Biochemist: The target is the U3 small nucleolar ribonucleoprotein protein IMP3.

Target sequence: MVRKLKHHEQKLLKKVDFFDWKQDQGHRDTQVMKTYHIQNREDYHKYNKICGDIRRIAHKLSLLPPTDPYRSKHEQLLLEKLYSMGILATKSKISDLENKVTVSAICRRRLPVLMHRLKMAQSIPDAVKFIEQGHVRVGPNLITDPAYLVNRNMEDYVTWTDSSKIKRTVLKYRNQIDDFELS

Starting binder: MDDDDDDDDDDDEEDEMRETRREVDFELFRLLYMLSKFTGDDDEELEELEEELLKAYEEAAKELQ

Modelled complex:
């Protein structure tokens, strides 16, 4: 027993170690997914990978001389892209990315989270339902994917599609129309 | 320019900087491509951007060889 484990015993030990590791990771991503009502764990992992990629790019740029025009151009391009997407709420410096670029910052750009912040829906789950039902436009486009990320320029153009007509028809058949629902 | 014909300054630092720039070009393109897909950008425009950036990267890589 001392130093020679059989194959199935080694697999069991690895399985236990992996389970303990995975349960610790699940605490962080589960909390974020609950807060923002994220249905797909793959989206959390995509956002986390993007945050890591941004940090790696910023680090590689920092290896170049501060006077290098290439470094300045690409740092600014990165910062401007993140600002235009709304991941950076304010104009920022490359050194700020470590603290300001988080999975939560990306999650706050998801359409249902934005709709809740804009008071278009009373809860994020309600906003997800409205989006999937095809009631929501971003600019001219009907968006049915709750994972859609709204950039800063489009925040003011999140609207209902014929929402009064469609919403009124649905409410008429399912629920009694009242004053709050007609407004 | 007082030292316009002095070529004694090439060292491994320039090669490392060229490699770092090449890595940033590729990684930044991939990042921007993925971010654009999240906002529902037109796939045709993204394909054109991809081709242009890959061509520019390949040209830069040739010059360093």

Structural biologist: All structures and binding outcomes here are computational predictions, untested by experiment.

Biochemist: What do D10E, D12K, E27L and L28Y do in the binder's first helix?

Structural biologist: They are predicted to improve binding and are carried forward. Leu27 trades salt bridges with target Arg56 and Lys60 for packing against Arg56 and Ile57, while Tyr28 reaches target Leu78 instead of His74. Positions 10 and 12 make no lasting contact. Covering greasy surface may help, but the binder also shifts, its Arg30 pairing with target Asp53, so no single substitution earns the credit.

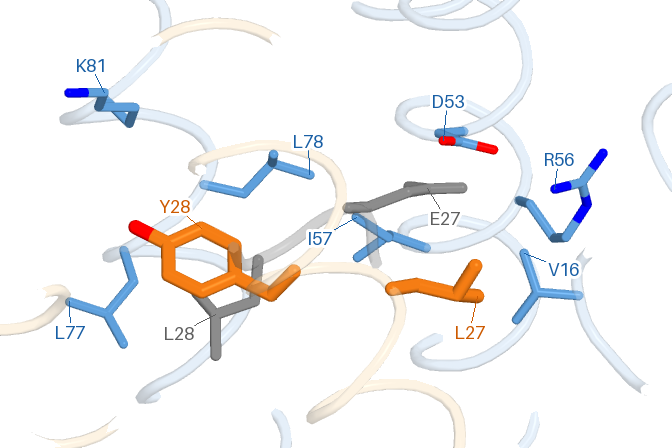
E27L and L28Y near target Arg56, Ile57 and Leu78, with the old binder overlaid on the new pose, old side chains gray, new ones orange and target residues blue. Dashes in these pictures mark polar contacts in a single prediction; only those that persist from model to model count as bonds in the text.

Biochemist: What about R21K, F26Y, R30K and K55E on that design?

Structural biologist: Predicted affinity is about the same, so they are dropped. The lysines preserve the salt bridges, from position 21 to target Asp68 and from 30 to target Asp53. Tyr26 loses touch with target Leu13, and position 55 stays off the interface.

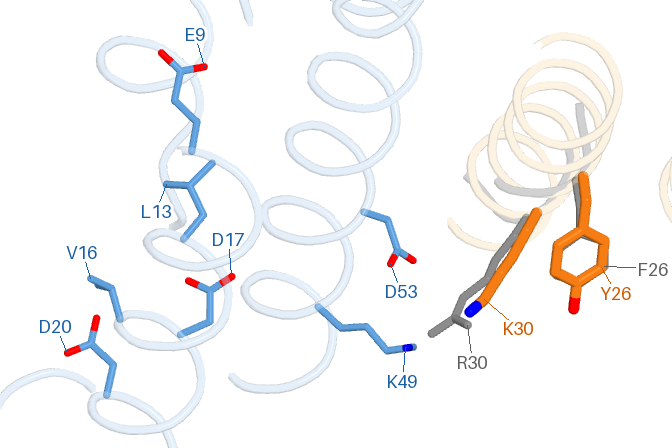
R30K and F26Y with target Leu13, Lys49 and Asp53.

Biochemist: And Y28F with E58D?

Structural biologist: The computed effect is neutral, and neither is kept. Phe28 retains target Ile57, Leu77 and Leu78 and adds His74, suggesting that the hydroxyl is dispensable. Position 58, in the second helix, has no steady partner.

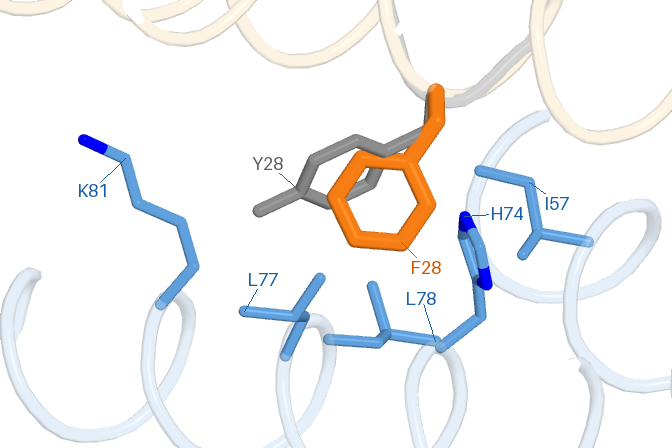
Y28F among target Ile57, His74, Leu77 and Leu78.

Biochemist: How do M17R, R21D and R30D fare?

Structural biologist: They are predicted to impair binding and are discarded. Asp21 loses target Leu64 and the bridge to Asp68, which Arg17 takes over while giving up target Pro65. Asp30 pairs with target Lys49 but sits beside the like-charged Asp53. That repulsion and the thinner packing around Leu64 are plausible causes.

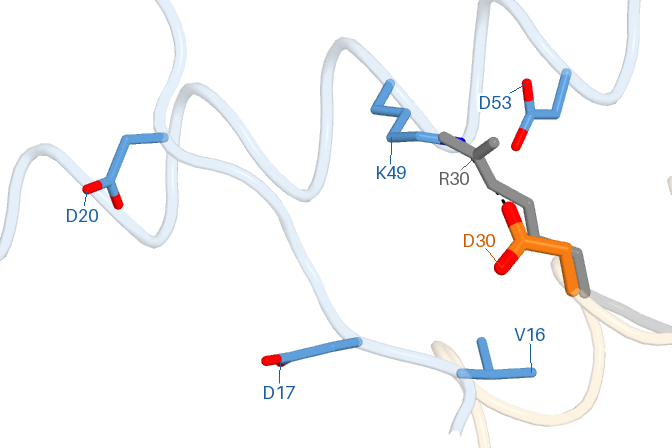
R30D near target Lys49 and Asp53.

Biochemist: In the second helix, what about E52W, K55E and Y57V?

Structural biologist: Predicted binding hardly changes, and the best design so far stands. Trp52 only grazes target Glu9, Glu55 has no steady contact, and Val57 lacks the tyrosine's contact with target Leu13. These positions appear peripheral.

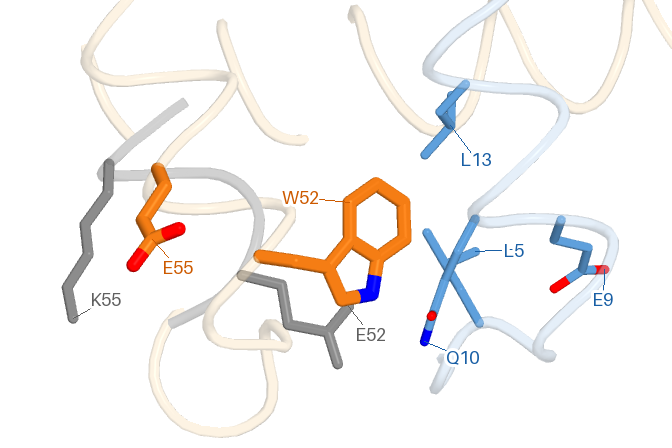
E52W and K55E near target Glu9 and Leu13, with the old binder overlaid on the new pose.

Biochemist: What comes of E23I, F38L, G40T and Y57S?

Structural biologist: The set is computed to be neutral and is left behind. Ile23 replaces a salt bridge to target Lys60 with packing. Leu38 loses target Lys46 but keeps Tyr47 and the backbone hydrogen bond to Leu149, which needs no aromatic ring. Loop residue Thr40 and Ser57 merely brush the target.

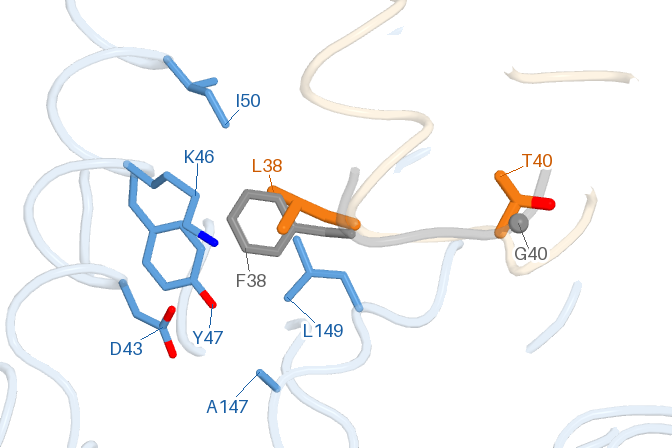
F38L and G40T near target Lys46, Tyr47 and Leu149.

Biochemist: And R21N, Y28F and F38L?

Structural biologist: Predicted affinity stays level, so none is adopted. Phe28 and Leu38 hold most of the old contacts. Asn21 loses target Leu64 and Asp68 but keeps its backbone hydrogen bond to Tyr70, so that salt bridge seems optional.

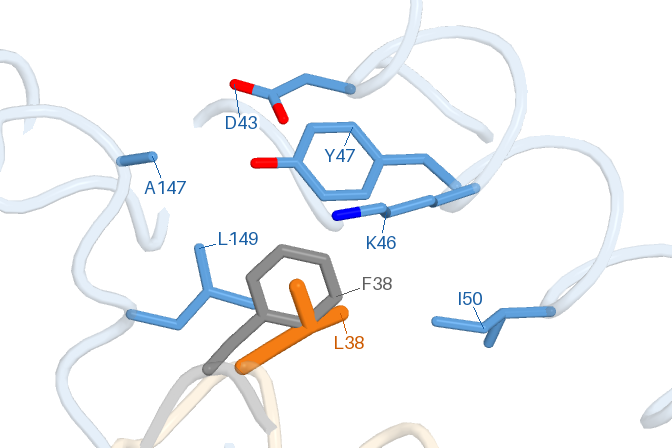
F38L beside target Tyr47 and Leu149.

Biochemist: What about E23D, F26H, E45Q and L64M?

Structural biologist: The complex is predicted to be about as stable, and the mutant is set aside. The shorter Asp23 still bridges to target Lys60, while His26 lets go of target Leu13. In the second helix, Gln45 and Met64 find no steady partner.

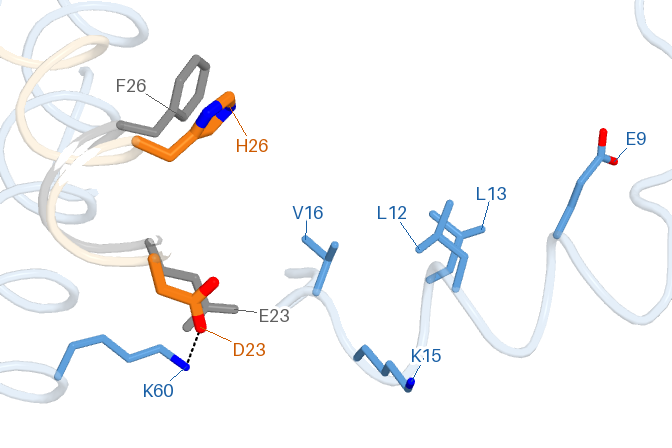
E23D and F26H with target Leu13 and Lys60.

Biochemist: How about E13R, E23R and L31Q?

Structural biologist: Predicted affinity is higher, making this the best design so far. The contacts don't readily explain it. Arg23 exchanges the salt bridge for a like-charge approach to target Lys60, Gln31 keeps target Ile54 but loses Ile57, and Arg13 has no steady contact. The pose shifts, bringing binder Arg23 and Phe26 against target Trp21, which may compensate.

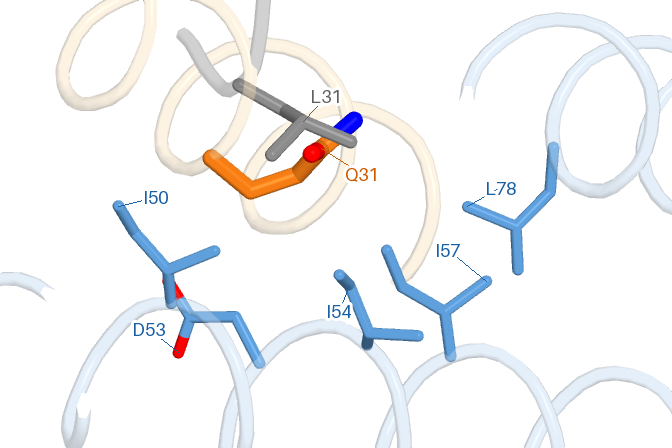
L31Q near target Ile54 and Ile57.

Biochemist: From there, what do F38M, E51Y, A60I and E63Y do?

Structural biologist: They leave predicted binding much as it is and are not retained. Met38 keeps the backbone bond to target Leu149, gains Ile50 and loses Asp43 and Ala147. In the second helix, Tyr51 meets target Arg3, while positions 60 and 63 release target Trp21. Gains and losses may cancel.

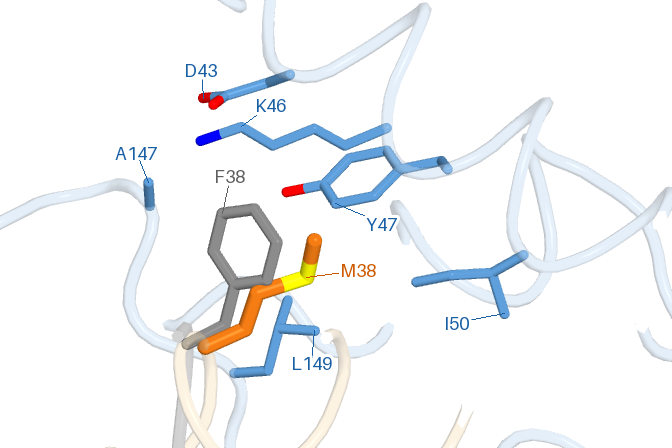
F38M among target Tyr47, Ile50 and Leu149.

Biochemist: And R21K, D25E, L27F and E51Y?

Structural biologist: They are predicted to destabilize the complex greatly and are rejected. Glu25 loses the aspartate's hydrogen bond and packing with target Tyr70. The bulkier Phe27 gains target Trp21 but loses Lys60. Lys21 keeps its contacts, and Tyr51 has no steady one. Since both also occur in neutral mutants, suspicion falls on position 25, 27 or both.

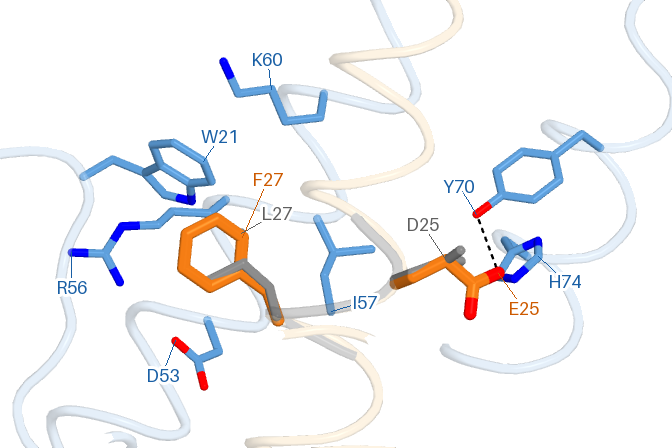
L27F and D25E with target Trp21, Lys60 and Tyr70.

Biochemist: What happens with Q31V and F38L?

Structural biologist: The pair is computed to be favorable and is carried forward. Val31 touches target Asp53 as well as Ile54, while Leu38 narrows its contacts to target Tyr47 and Leu149. As the pose shifts, binder Leu35 regains target Lys81 and Met85, and binder Thr39 makes a backbone hydrogen bond to target Tyr148. Compact nonpolar side chains may seat the helix better, though neither substitution is tested alone.

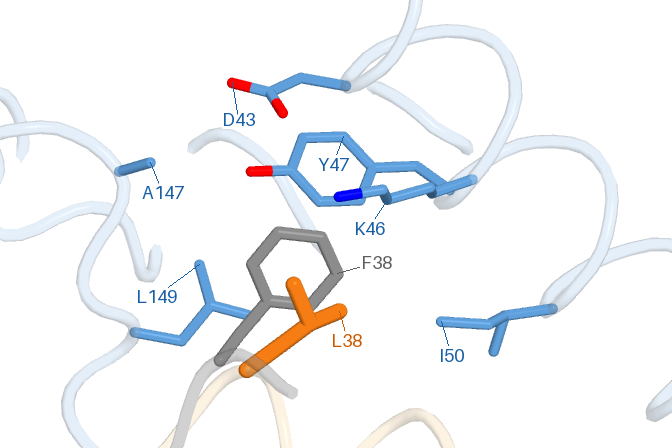
F38L with target Lys46, Tyr47, Ala147 and Leu149.

Biochemist: On that background, what about M17I, R21K and R30K?

Structural biologist: No real change in affinity is predicted, and they are dropped. Ile17 covers target Leu64 and Pro65 as methionine does, and the lysines maintain the bridges to target Asp68 and Asp53.

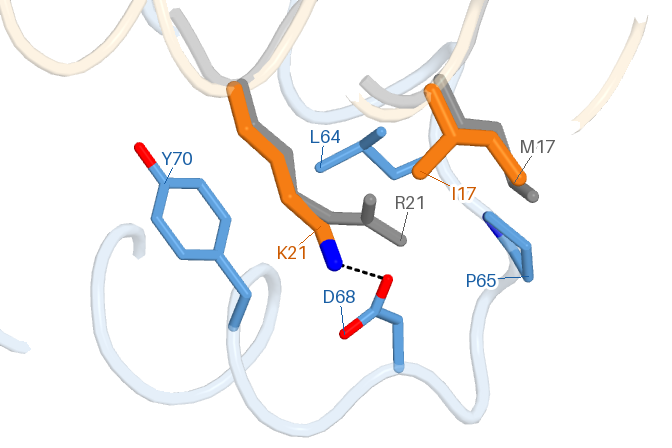
R21K and M17I near target Leu64, Pro65, Asp68 and Tyr70.

Biochemist: And R21K with L35F?

Structural biologist: The computed result is a tie, so the best design so far stays. Lys21 again mimics arginine. Phe35 keeps target Ile50, Lys81 and Met85 and adds Leu82 and Ile87, so there seems to be room for a ring, without evident reward.

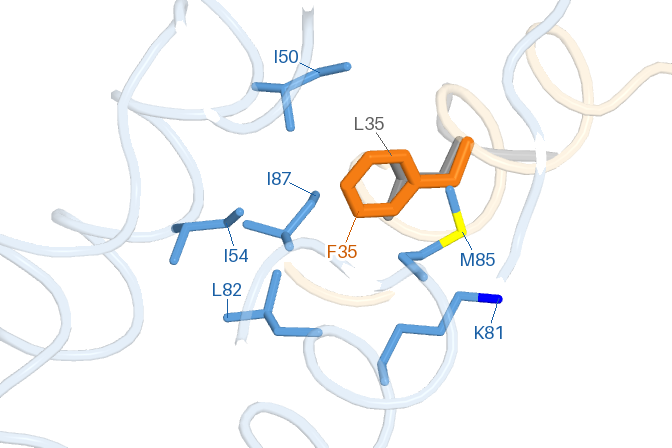
L35F among target Ile50, Leu82, Met85 and Ile87.

Biochemist: What do R30K and K37V bring?

Structural biologist: Predicted binding is essentially unchanged, and neither is kept. Lys30 bridges to target Asp17 as well as Asp53, and Val37 finds target Leu5. These extra contacts near the target's N-terminus apparently add little.

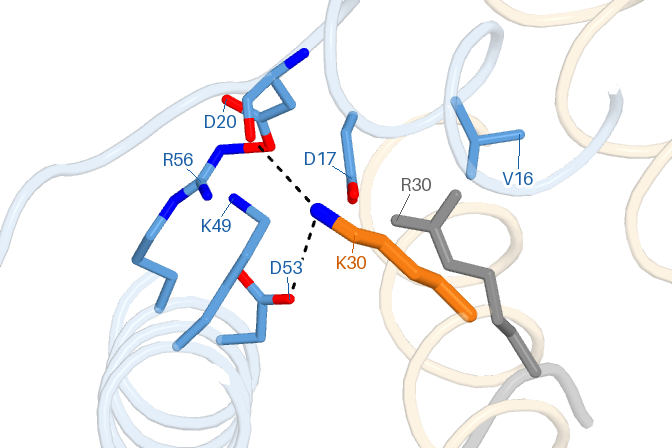
R30K near target Asp17, Lys49 and Asp53.

Biochemist: How do Y28F, V31W and L35V fare?

Structural biologist: Predicted affinity is lower, so they are discarded. Phe28 adds target His74 and Leu78, Trp31 spreads from target Ile50 across to Leu82, and Val35 loses target Lys81. Further along, the backbone hydrogen bonds to target Tyr148 and Leu149 vanish. The large indole, the shortened residue 35 or both may unseat that end of the helix.

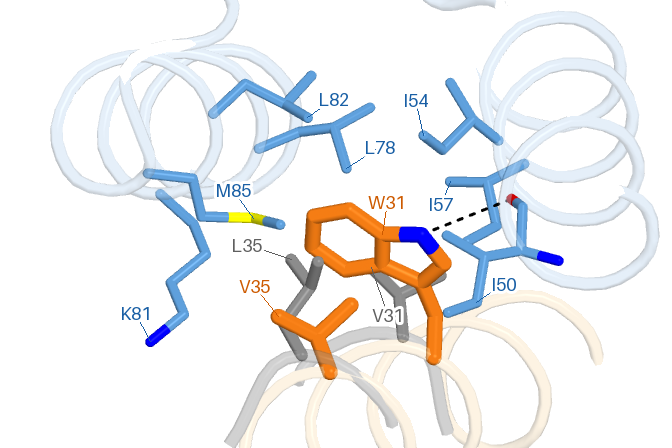
V31W and L35V among target Ile50, Ile54, Lys81 and Met85, with the old binder overlaid on the new pose.

Biochemist: Which design is best overall?

Structural biologist: The Q31V and F38L mutant, with a confidently modelled interface and far better predicted binding than the start. Relative to the starting binder, it carries D10E, D12K, E13R, E23R, E27L, L28Y, L31V and F38L.

Final binder: MDDDDDDDDEDKREDEMRETRRRVDFLYFRVLYMLSKLTGDDDEELEELEEELLKAYEEAAKELQ

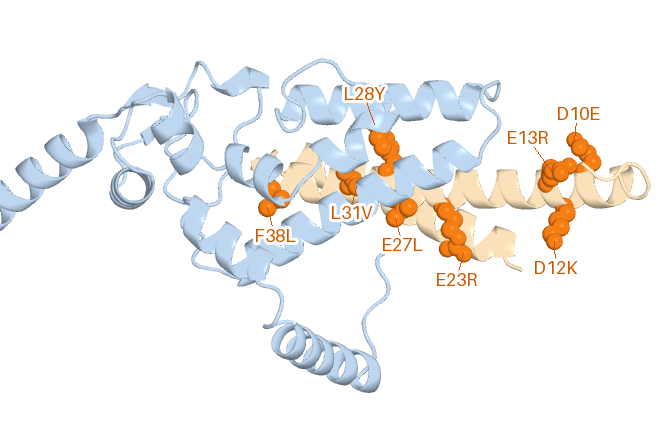
The final complex, with the target pale blue, the binder pale orange and side chains that differ from the start as orange spheres.

Biochemist: What does this target want from a binder?

Structural biologist: The predictions favor one long helix carrying the interface. At one end, they favor nonpolar binder residues 17 and 24 against target Leu64 and Leu61, and Asp25 hydrogen-bonded to target Tyr70. Arginine or lysine suits positions 21 and 30, facing target Asp68 and Asp53, while position 23 needs no acid.

In the middle, they favor leucine at 27 over target Ile57, an aromatic ring at 28 against target Leu77, compact valine at 31 beside target Ile54, and leucine or phenylalanine at 35 against target Met85. At the far end, binder Leu38 and Thr39 supply backbone hydrogen bonds to target Leu149 and Tyr148.

The combinations predicted to be unfavorable, and worth avoiding, are acids at 21 and 30 with Arg17, Glu25 with Phe27, and Trp31 with Val35. Substitutions in the second helix show little predicted benefit.